The target is formate hydrogenlyase maturation protein HycH, and the binder is a 118-residue nanobody. Every structure and outcome here is computed, and no binding was measured.

Target sequence: MSEKVVFSQLSRKFIDENDATPAEAQQVVYYSLAIGHHLGVIDCLEAALTCPWDEYLAWIATLEAGSEARRKMEGVPKYGEIVIDINHVPMLANAFDKARAAQTSQQQEWSTMLLSMLHDIHQENAIYLMVRRLRD

Starting nanobody: QVQLVETGGGLVQAGGSLRLSCATSGFLSLLDSPGWYRQAPGKERELVASIIFDGRKKYADSVKGRFTISRDNAKNTISLEMNSLKPDDTAVYYCNIGDIFDPEINNWGQGTQVTVSS

In silico complex, binder last:
Amino acid sequence: MSEKVVFSQLSRKFIDENDATPAEAQQVVYYSLAIGHHLGVIDCLEAALTCPWDEYLAWIATLEAGSEARRKMEGVPKYGEIVIDINHVPMLANAFDKARAAQTSQQQEWSTMLLSMLHDIHQENAIYLMVRRLRD
Amino acid sequence: QVQLVETGGGLVQAGGSLRLSCATSGFLSLLDSPGWYRQAPGKERELVASIIFDGRKKYADSVKGRFTISRDNAKNTISLEMNSLKPDDTAVYYCNIGDIFDPEINNWGQGTQVTVSS
């Protein structure tokens, strides 16, 4: 199978804290760069997690049917991509932690990697994940 | 309800070492943030060290380089190795199971006294 799901970690904050740029101008730069990330910039980033397509589907199927978390992750097959940000962190973290008991060892490893990325978002709210279906 | 039992406290001379241990009554989830807090007389309880599932650790500035937190999932224990102890480290040390994402979730042990003499 040549299809895969790729998780990329991005940040909406592009200005070094030591930069002399005034705070108001920093906000404008931040929003401009965030808007531009969909124009192909994401393709230059290293993947944080890569799952074969069929294994991604099996993994998210371990989440409770009808749950908000499962609907969110099913956005990848439905729309081709999703964004995970601070607003999704508690919901996804709880769902994947709860699902671990029913997961294979590989699925548990991926769930642990995702929780680490959710923790990164929790620690730095400008961080988000882009999760995309890709063909080789 | 998870029960926490601290051991390893005591009296030690400055420059000495102690190892605190916290036995938990159940397995920790990925959301748990086990840690050690301390409270000296007349002071507020403060975080000493915490550790999460992926091995990330947090230390109070006053103990960095001297204290090491660890967890042993097979034994359901959380340990605090304390080296180069100072009189200012004198406090009751508490084991705590917090939550990575919800700061209001906490489970506390009974505490163990650490006294560092000059």

Numbering is sequential along each chain, not by an antibody scheme. The nanobody sits on a helical surface. In CDR1, Leu30 packs against target Arg100 and Leu115, and Leu31 against Ala93, Asn94 and Asp97. CDR2 covers target Thr112, Leu115, Ser116, His119 and Asp120, while Ile100 and Phe101 of CDR3 together reach target Val89, Ala93, His119 and His122. Each candidate is built from and compared with the reference, the best design so far, initially this one.

## Candidate 1

R56K replaces a CDR2 arginine that forms a salt bridge with target Asp120, packs against His119 and hydrogen-bonds to the Ser116 backbone. The candidate is predicted to bind much worse. Lysine keeps only the salt bridge, which suggests that arginine's broad guanidinium group supplies more than charge.

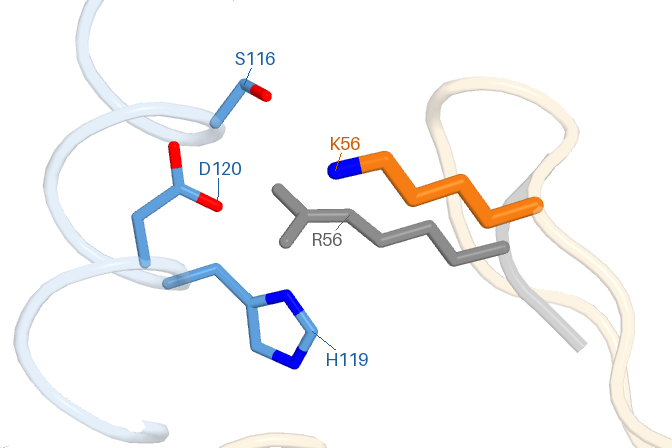
R56K beside target Ser116, His119 and Asp120, with the old side chain gray, the new one orange and target residues blue. Throughout, dashed lines are the polar contacts of just the one model drawn; only those that persist from model to model count as bonds in the text.

## Candidate 2

L31N, I52R and F101A come together. Leu31 touches target Ala93, Asn94 and Asp97; Ile52 touches His119; Phe101 touches Val89, Ala93, His119 and His122. This combination is predicted to bind better and becomes the reference.

The pose shifts. Asn31 hydrogen-bonds to the target's Ala93 backbone, and Ala101 rests on Ala93 and Asn94. Arg52 packs against target His119, pairs with Asp120 and hydrogen-bonds to Ser116 and Gln123, while Arg56 retains only its salt bridge. Leu30's backbone hydrogen bond moves from target Asp97 to His119. The richer polar network may explain the gain, but no replacement can be credited alone.

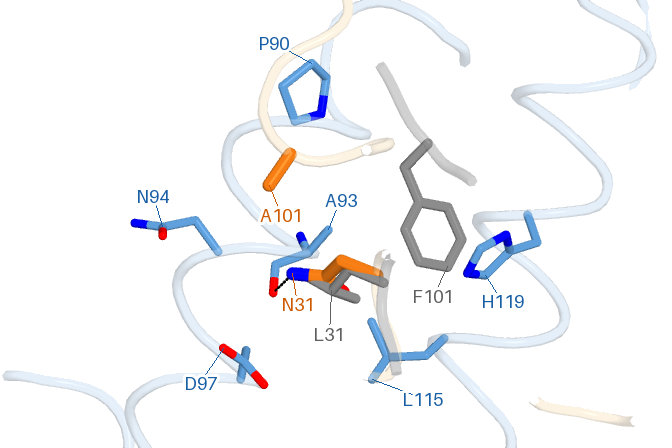
F101A and L31N near target Pro90, Ala93, Asn94, Asp97, Leu115 and His119, with the old binder laid onto the new pose.

## Candidate 3

D54Y changes the CDR2 aspartate that hydrogen-bonds to target Ser116. Predicted binding is far worse. Tyr54 finds no steady contact, the pose moves, and the nanobody loses its contacts from Leu30 to Arg100 and from Asn31 to Ala93. A bulky ring probably cannot stand in for the short hydrogen-bond acceptor.

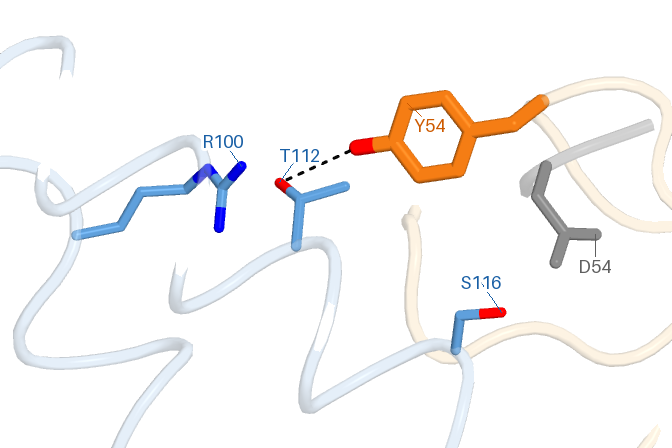
D54Y with target Arg100, Thr112 and Ser116.

## Candidate 4

S50T adds a methyl group to a CDR2 serine that grazes target Gln123. Predicted binding is about the same, so the reference stays. Threonine is just as peripheral, which probably explains the indifference.

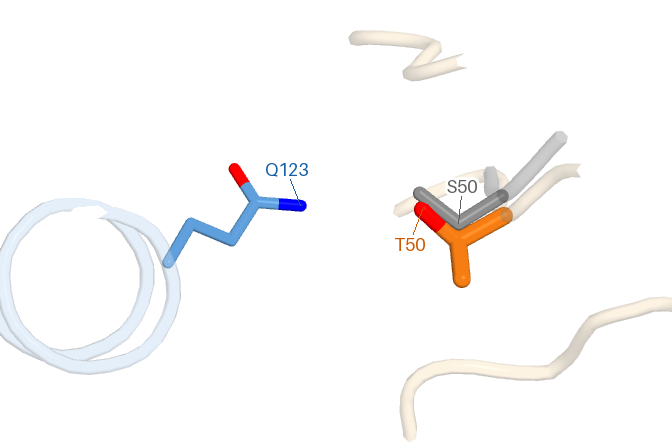
S50T next to target Gln123.

## Candidate 5

D32Q, R52T and R56Y alter an aspartate that brushes target His119 and both arginines paired with Asp120. The trio is predicted to bind much worse. Gln32 stays marginal, and neither Thr52 nor Tyr56 holds a steady contact. Losing both salt bridges and Arg52's hydrogen bonds is a likely cause.

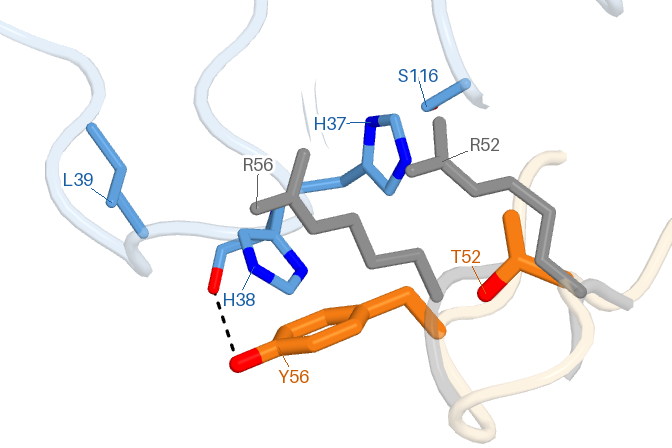
R52T and R56Y with target His37, His38, Leu39 and Ser116, the old binder laid onto the new pose.

## Candidate 6

N31Y replaces the asparagine that packs against target Ala93 and bonds to its backbone. A large loss of binding is predicted. Tyr31 touches only target Asp97, suggesting that the ring cannot nestle against the helix as the compact amide does.

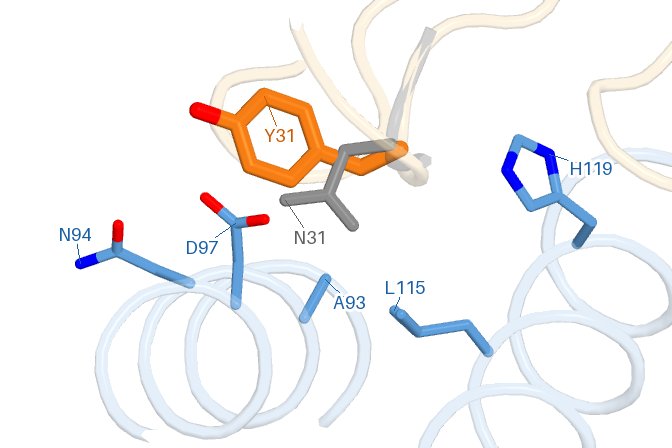
N31Y among target Ala93, Asn94, Asp97, Leu115 and His119.

## Candidate 7

I100H changes the CDR3 isoleucine now lying against target Val89, Ala93, Leu118, His119 and His122. This candidate is predicted to bind far worse. No reliable pose emerges, so contacts cannot be read; a flat, polar imidazole plausibly suits this largely hydrophobic patch poorly.

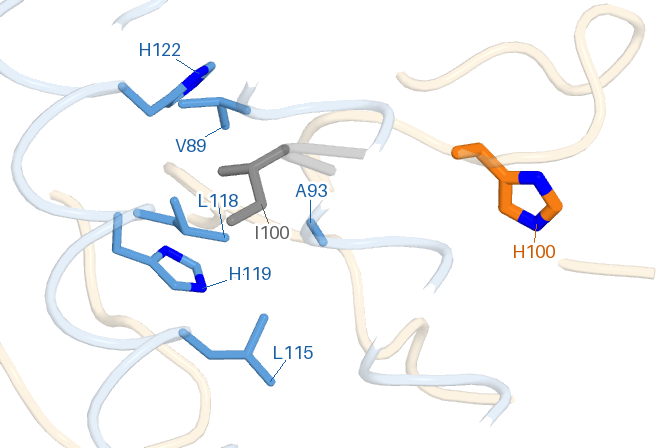
I100H laid onto the earlier pose, with target Val89, Ala93, Leu115, Leu118, His119 and His122.

## Candidate 8

D32G, D54N and P103N affect, respectively, a faint contact with target His119, the hydrogen bond to Ser116 and packing against Pro90. Together they are predicted to bind much worse. Asn54 keeps its bond, but Arg52 loses one to target Ser116, and Asn103 has no steady partner. Lost charge or looser loops could contribute; the effects cannot be separated.

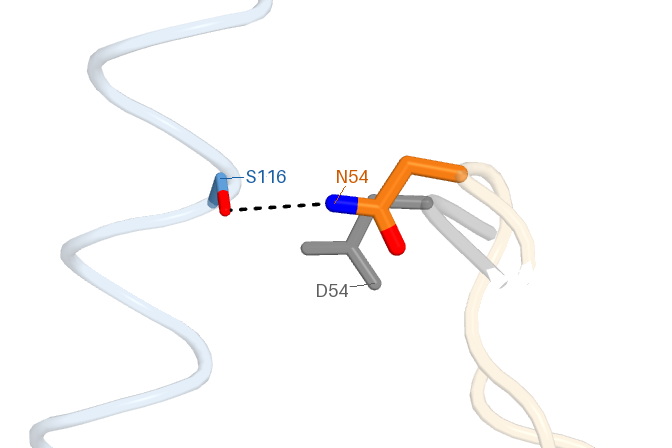
D54N beside target Ser116.

## Candidate 9

D32E lengthens the CDR1 aspartate at the fringe of target His119. The candidate is predicted to bind better, and Glu32 is carried into the new reference. It still hardly reaches target His119. Elsewhere, Asn31 gains packing against target Asp97, and Pro103 leaves Pro90. These small changes do not clearly explain the improvement.

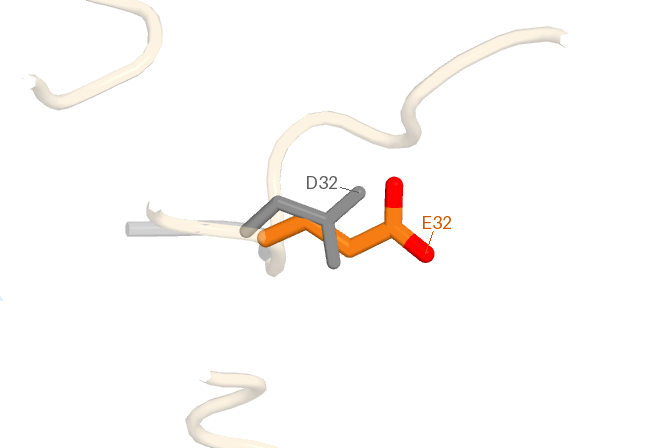
D32E, with no target residue close enough to be drawn.

## Candidate 10

R52K replaces the arginine that engages target Ser116, His119, Asp120 and Gln123. Much worse binding is predicted. Lysine keeps the last three partners but loses the hydrogen bonds to target Ser116, although Arg56 picks one up. Arginine's several donor groups seem necessary to reach all four at once.

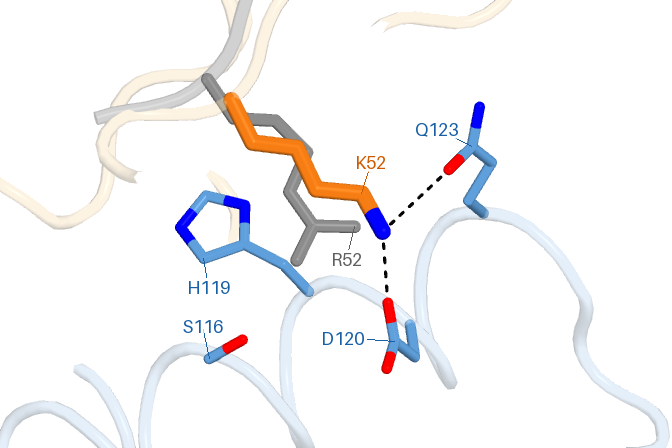
R52K with target Ser116, His119, Asp120 and Gln123.

## Candidate 11

S29H and S50Y enlarge serines that skim target Asp97 and Gln123, while D54Y replaces the aspartate bonded to Ser116. The set is predicted to bind far worse, and its pose is uncertain. D54Y was damaging alone and may suffice here, leaving the other two unjudged.

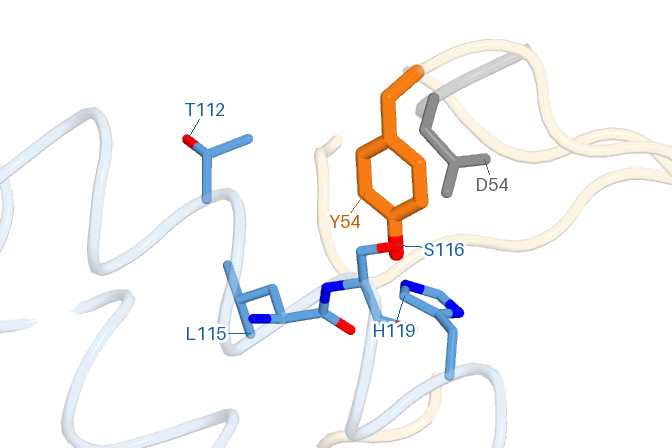
D54Y with target Thr112, Leu115, Ser116 and His119.

## Candidate 12

This candidate combines L30N, N31L and A101F. Leu30 packs against target Arg100 and Leu115, Asn31 against Ala93 and Asp97, and Ala101 against Asn94. Predicted binding falls sharply. Asn30 keeps only its backbone bond to target His119, Leu31 lacks the bond to Ala93, and Phe101 touches Pro90 and Asn94. Arg52 also loses a bond to target Ser116. The extra packing of Phe101 apparently cannot offset these losses.

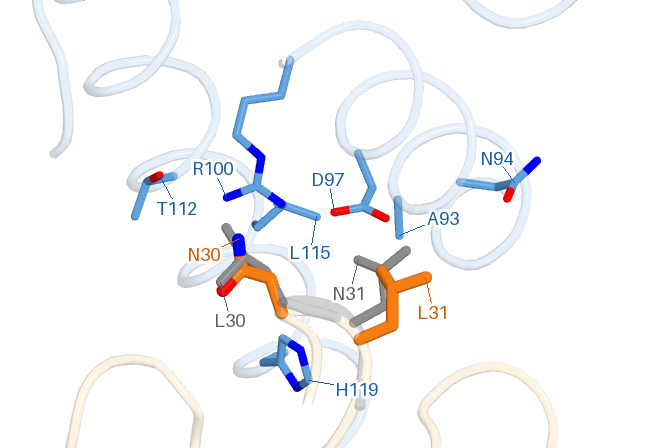
L30N and N31L with target Ala93, Asn94, Asp97, Arg100, Thr112, Leu115 and His119.

## Candidate 13

A101E puts an acid in place of the CDR3 alanine resting on target Asn94. It is predicted to bind much worse. Glu101 adds a hydrogen bond to that asparagine, but the pose shifts. Accommodating a longer, charged side chain may cost more than the bond returns.

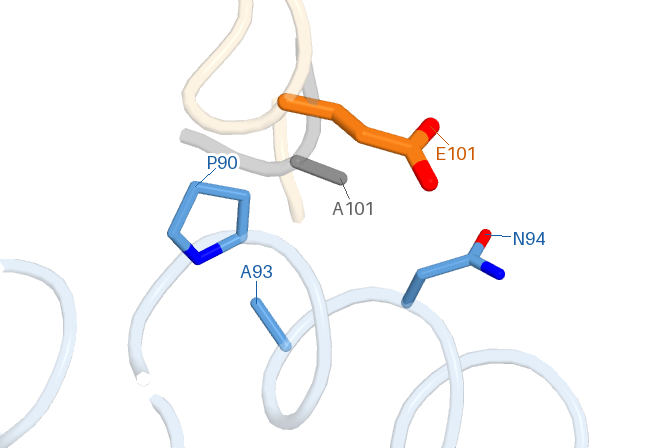
A101E near target Pro90, Ala93 and Asn94.

## Candidate 14

L30Q, D54L and K58Y change residues that meet, respectively, target Arg100, Leu115 and His119; Ser116; and Gln123. The prediction is far worse binding, without a dependable pose. Making a packing residue polar and a hydrogen-bonding residue hydrophobic could both hurt, but no single cause is isolated.

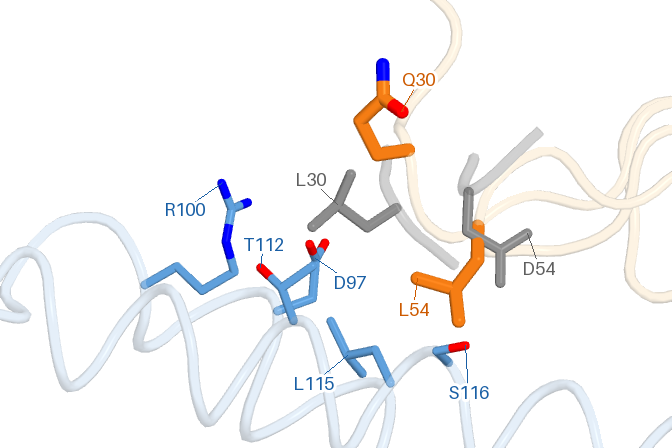
L30Q and D54L laid onto the earlier pose, with target Asp97, Arg100, Thr112, Leu115 and Ser116.

## Candidate 15

A101P replaces the alanine against target Asn94. This too is predicted to bind much worse. Proline keeps that contact, but the pose shifts, Arg52 loses a bond to target Ser116, and Ile100 leaves Leu118. Proline's constrained backbone may disturb CDR3.

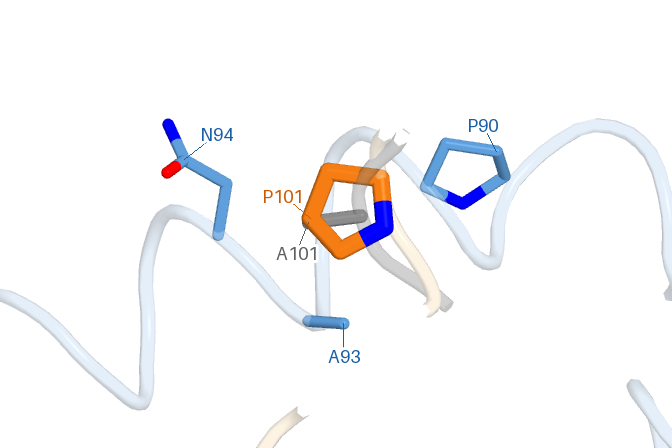
A101P near target Pro90, Ala93 and Asn94.

## Candidate 16

F53M replaces the CDR2 ring spread across target Thr112, Leu115, Ser116 and His119. The candidate is predicted to bind worse. Met53 makes no lasting contact, suggesting that a rigid, flat surface fits here better than a flexible hydrophobic chain.

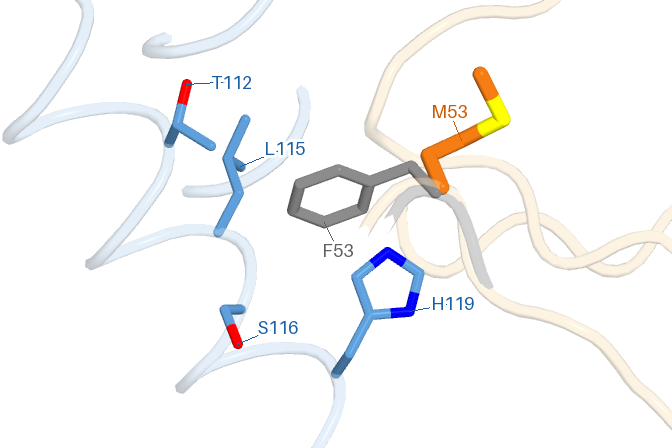
F53M with target Thr112, Leu115, Ser116 and His119.

## Candidate 17

L30I, R52I and N106D change the leucine on target Arg100 and Leu115, the arginine bridging Ser116, Asp120 and Gln123, and an asparagine with no steady contact. Binding is predicted to be far worse. Ile30 adds packing against target Asp97 and Thr112, Ile52 touches only His119, and Asp106 stays unengaged. Although Arg56 gains bonds to target Ser116, losing Arg52 is the likeliest cause, given the R52K result.

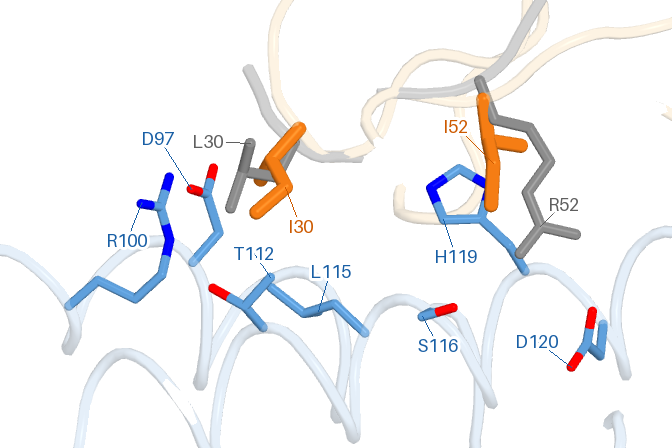
L30I and R52I with target Asp97, Arg100, Thr112, Leu115, Ser116, His119 and Asp120.

## Candidate 18

N31D puts a charge on the residue that bonds to the target's Ala93 backbone and packs against Asp97. The result is much worse predicted binding. Asp31 keeps the packing but cannot donate that hydrogen bond, and it probably repels nearby target Asp97.

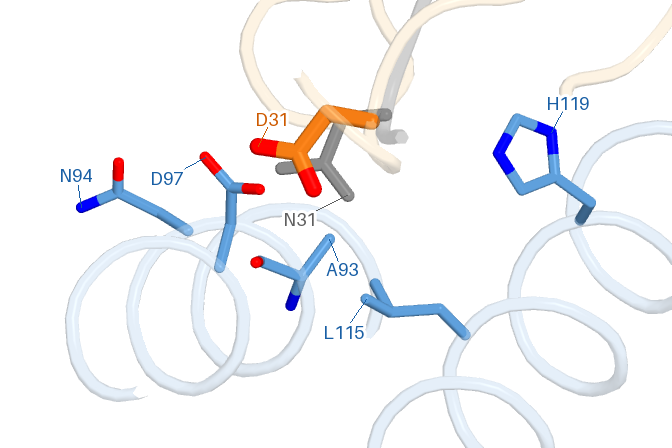
N31D among target Ala93, Asn94, Asp97, Leu115 and His119.

## What the target favors

The best design is candidate 9, carrying L31N, D32E, I52R and F101A. It is predicted to bind far better than the start, with a confidently modelled interface.

Final nanobody: QVQLVETGGGLVQAGGSLRLSCATSGFLSLNESPGWYRQAPGKERELVASIRFDGRKKYADSVKGRFTISRDNAKNTISLEMNSLKPDDTAVYYCNIGDIADPEINNWGQGTQVTVSS

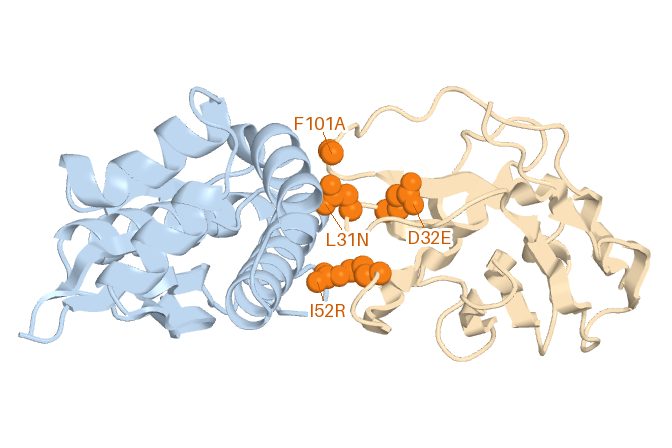
The final complex, with the target pale blue, the binder pale orange and side chains that differ from the start as orange spheres.

The predictions favor a polar CDR2 network around target Ser116, Asp120 and Gln123, with arginine at binder position 52, a short acceptor such as Asp54, and arginine at 56 (tested alone only in the starting pose). Beside it, they favor hydrophobic packing: Phe53 across target Thr112 to His119, aliphatic Ile100 on the patch around Val89 and Leu118, and, less certainly, Leu30 on Arg100 and Leu115.

Near target Ala93 and Asn94, compact, neutral residues fare best: Asn31 as a hydrogen-bond donor and Ala101 for close packing. Glutamate is preferred to aspartate at binder position 32 for unclear reasons, and position 50 accepts serine or threonine. The predictions argue against lysine for either arginine, tyrosine at 31 or 54, an acid at 31 facing target Asp97, methionine at 53, histidine at 100, and glutamate or proline at 101.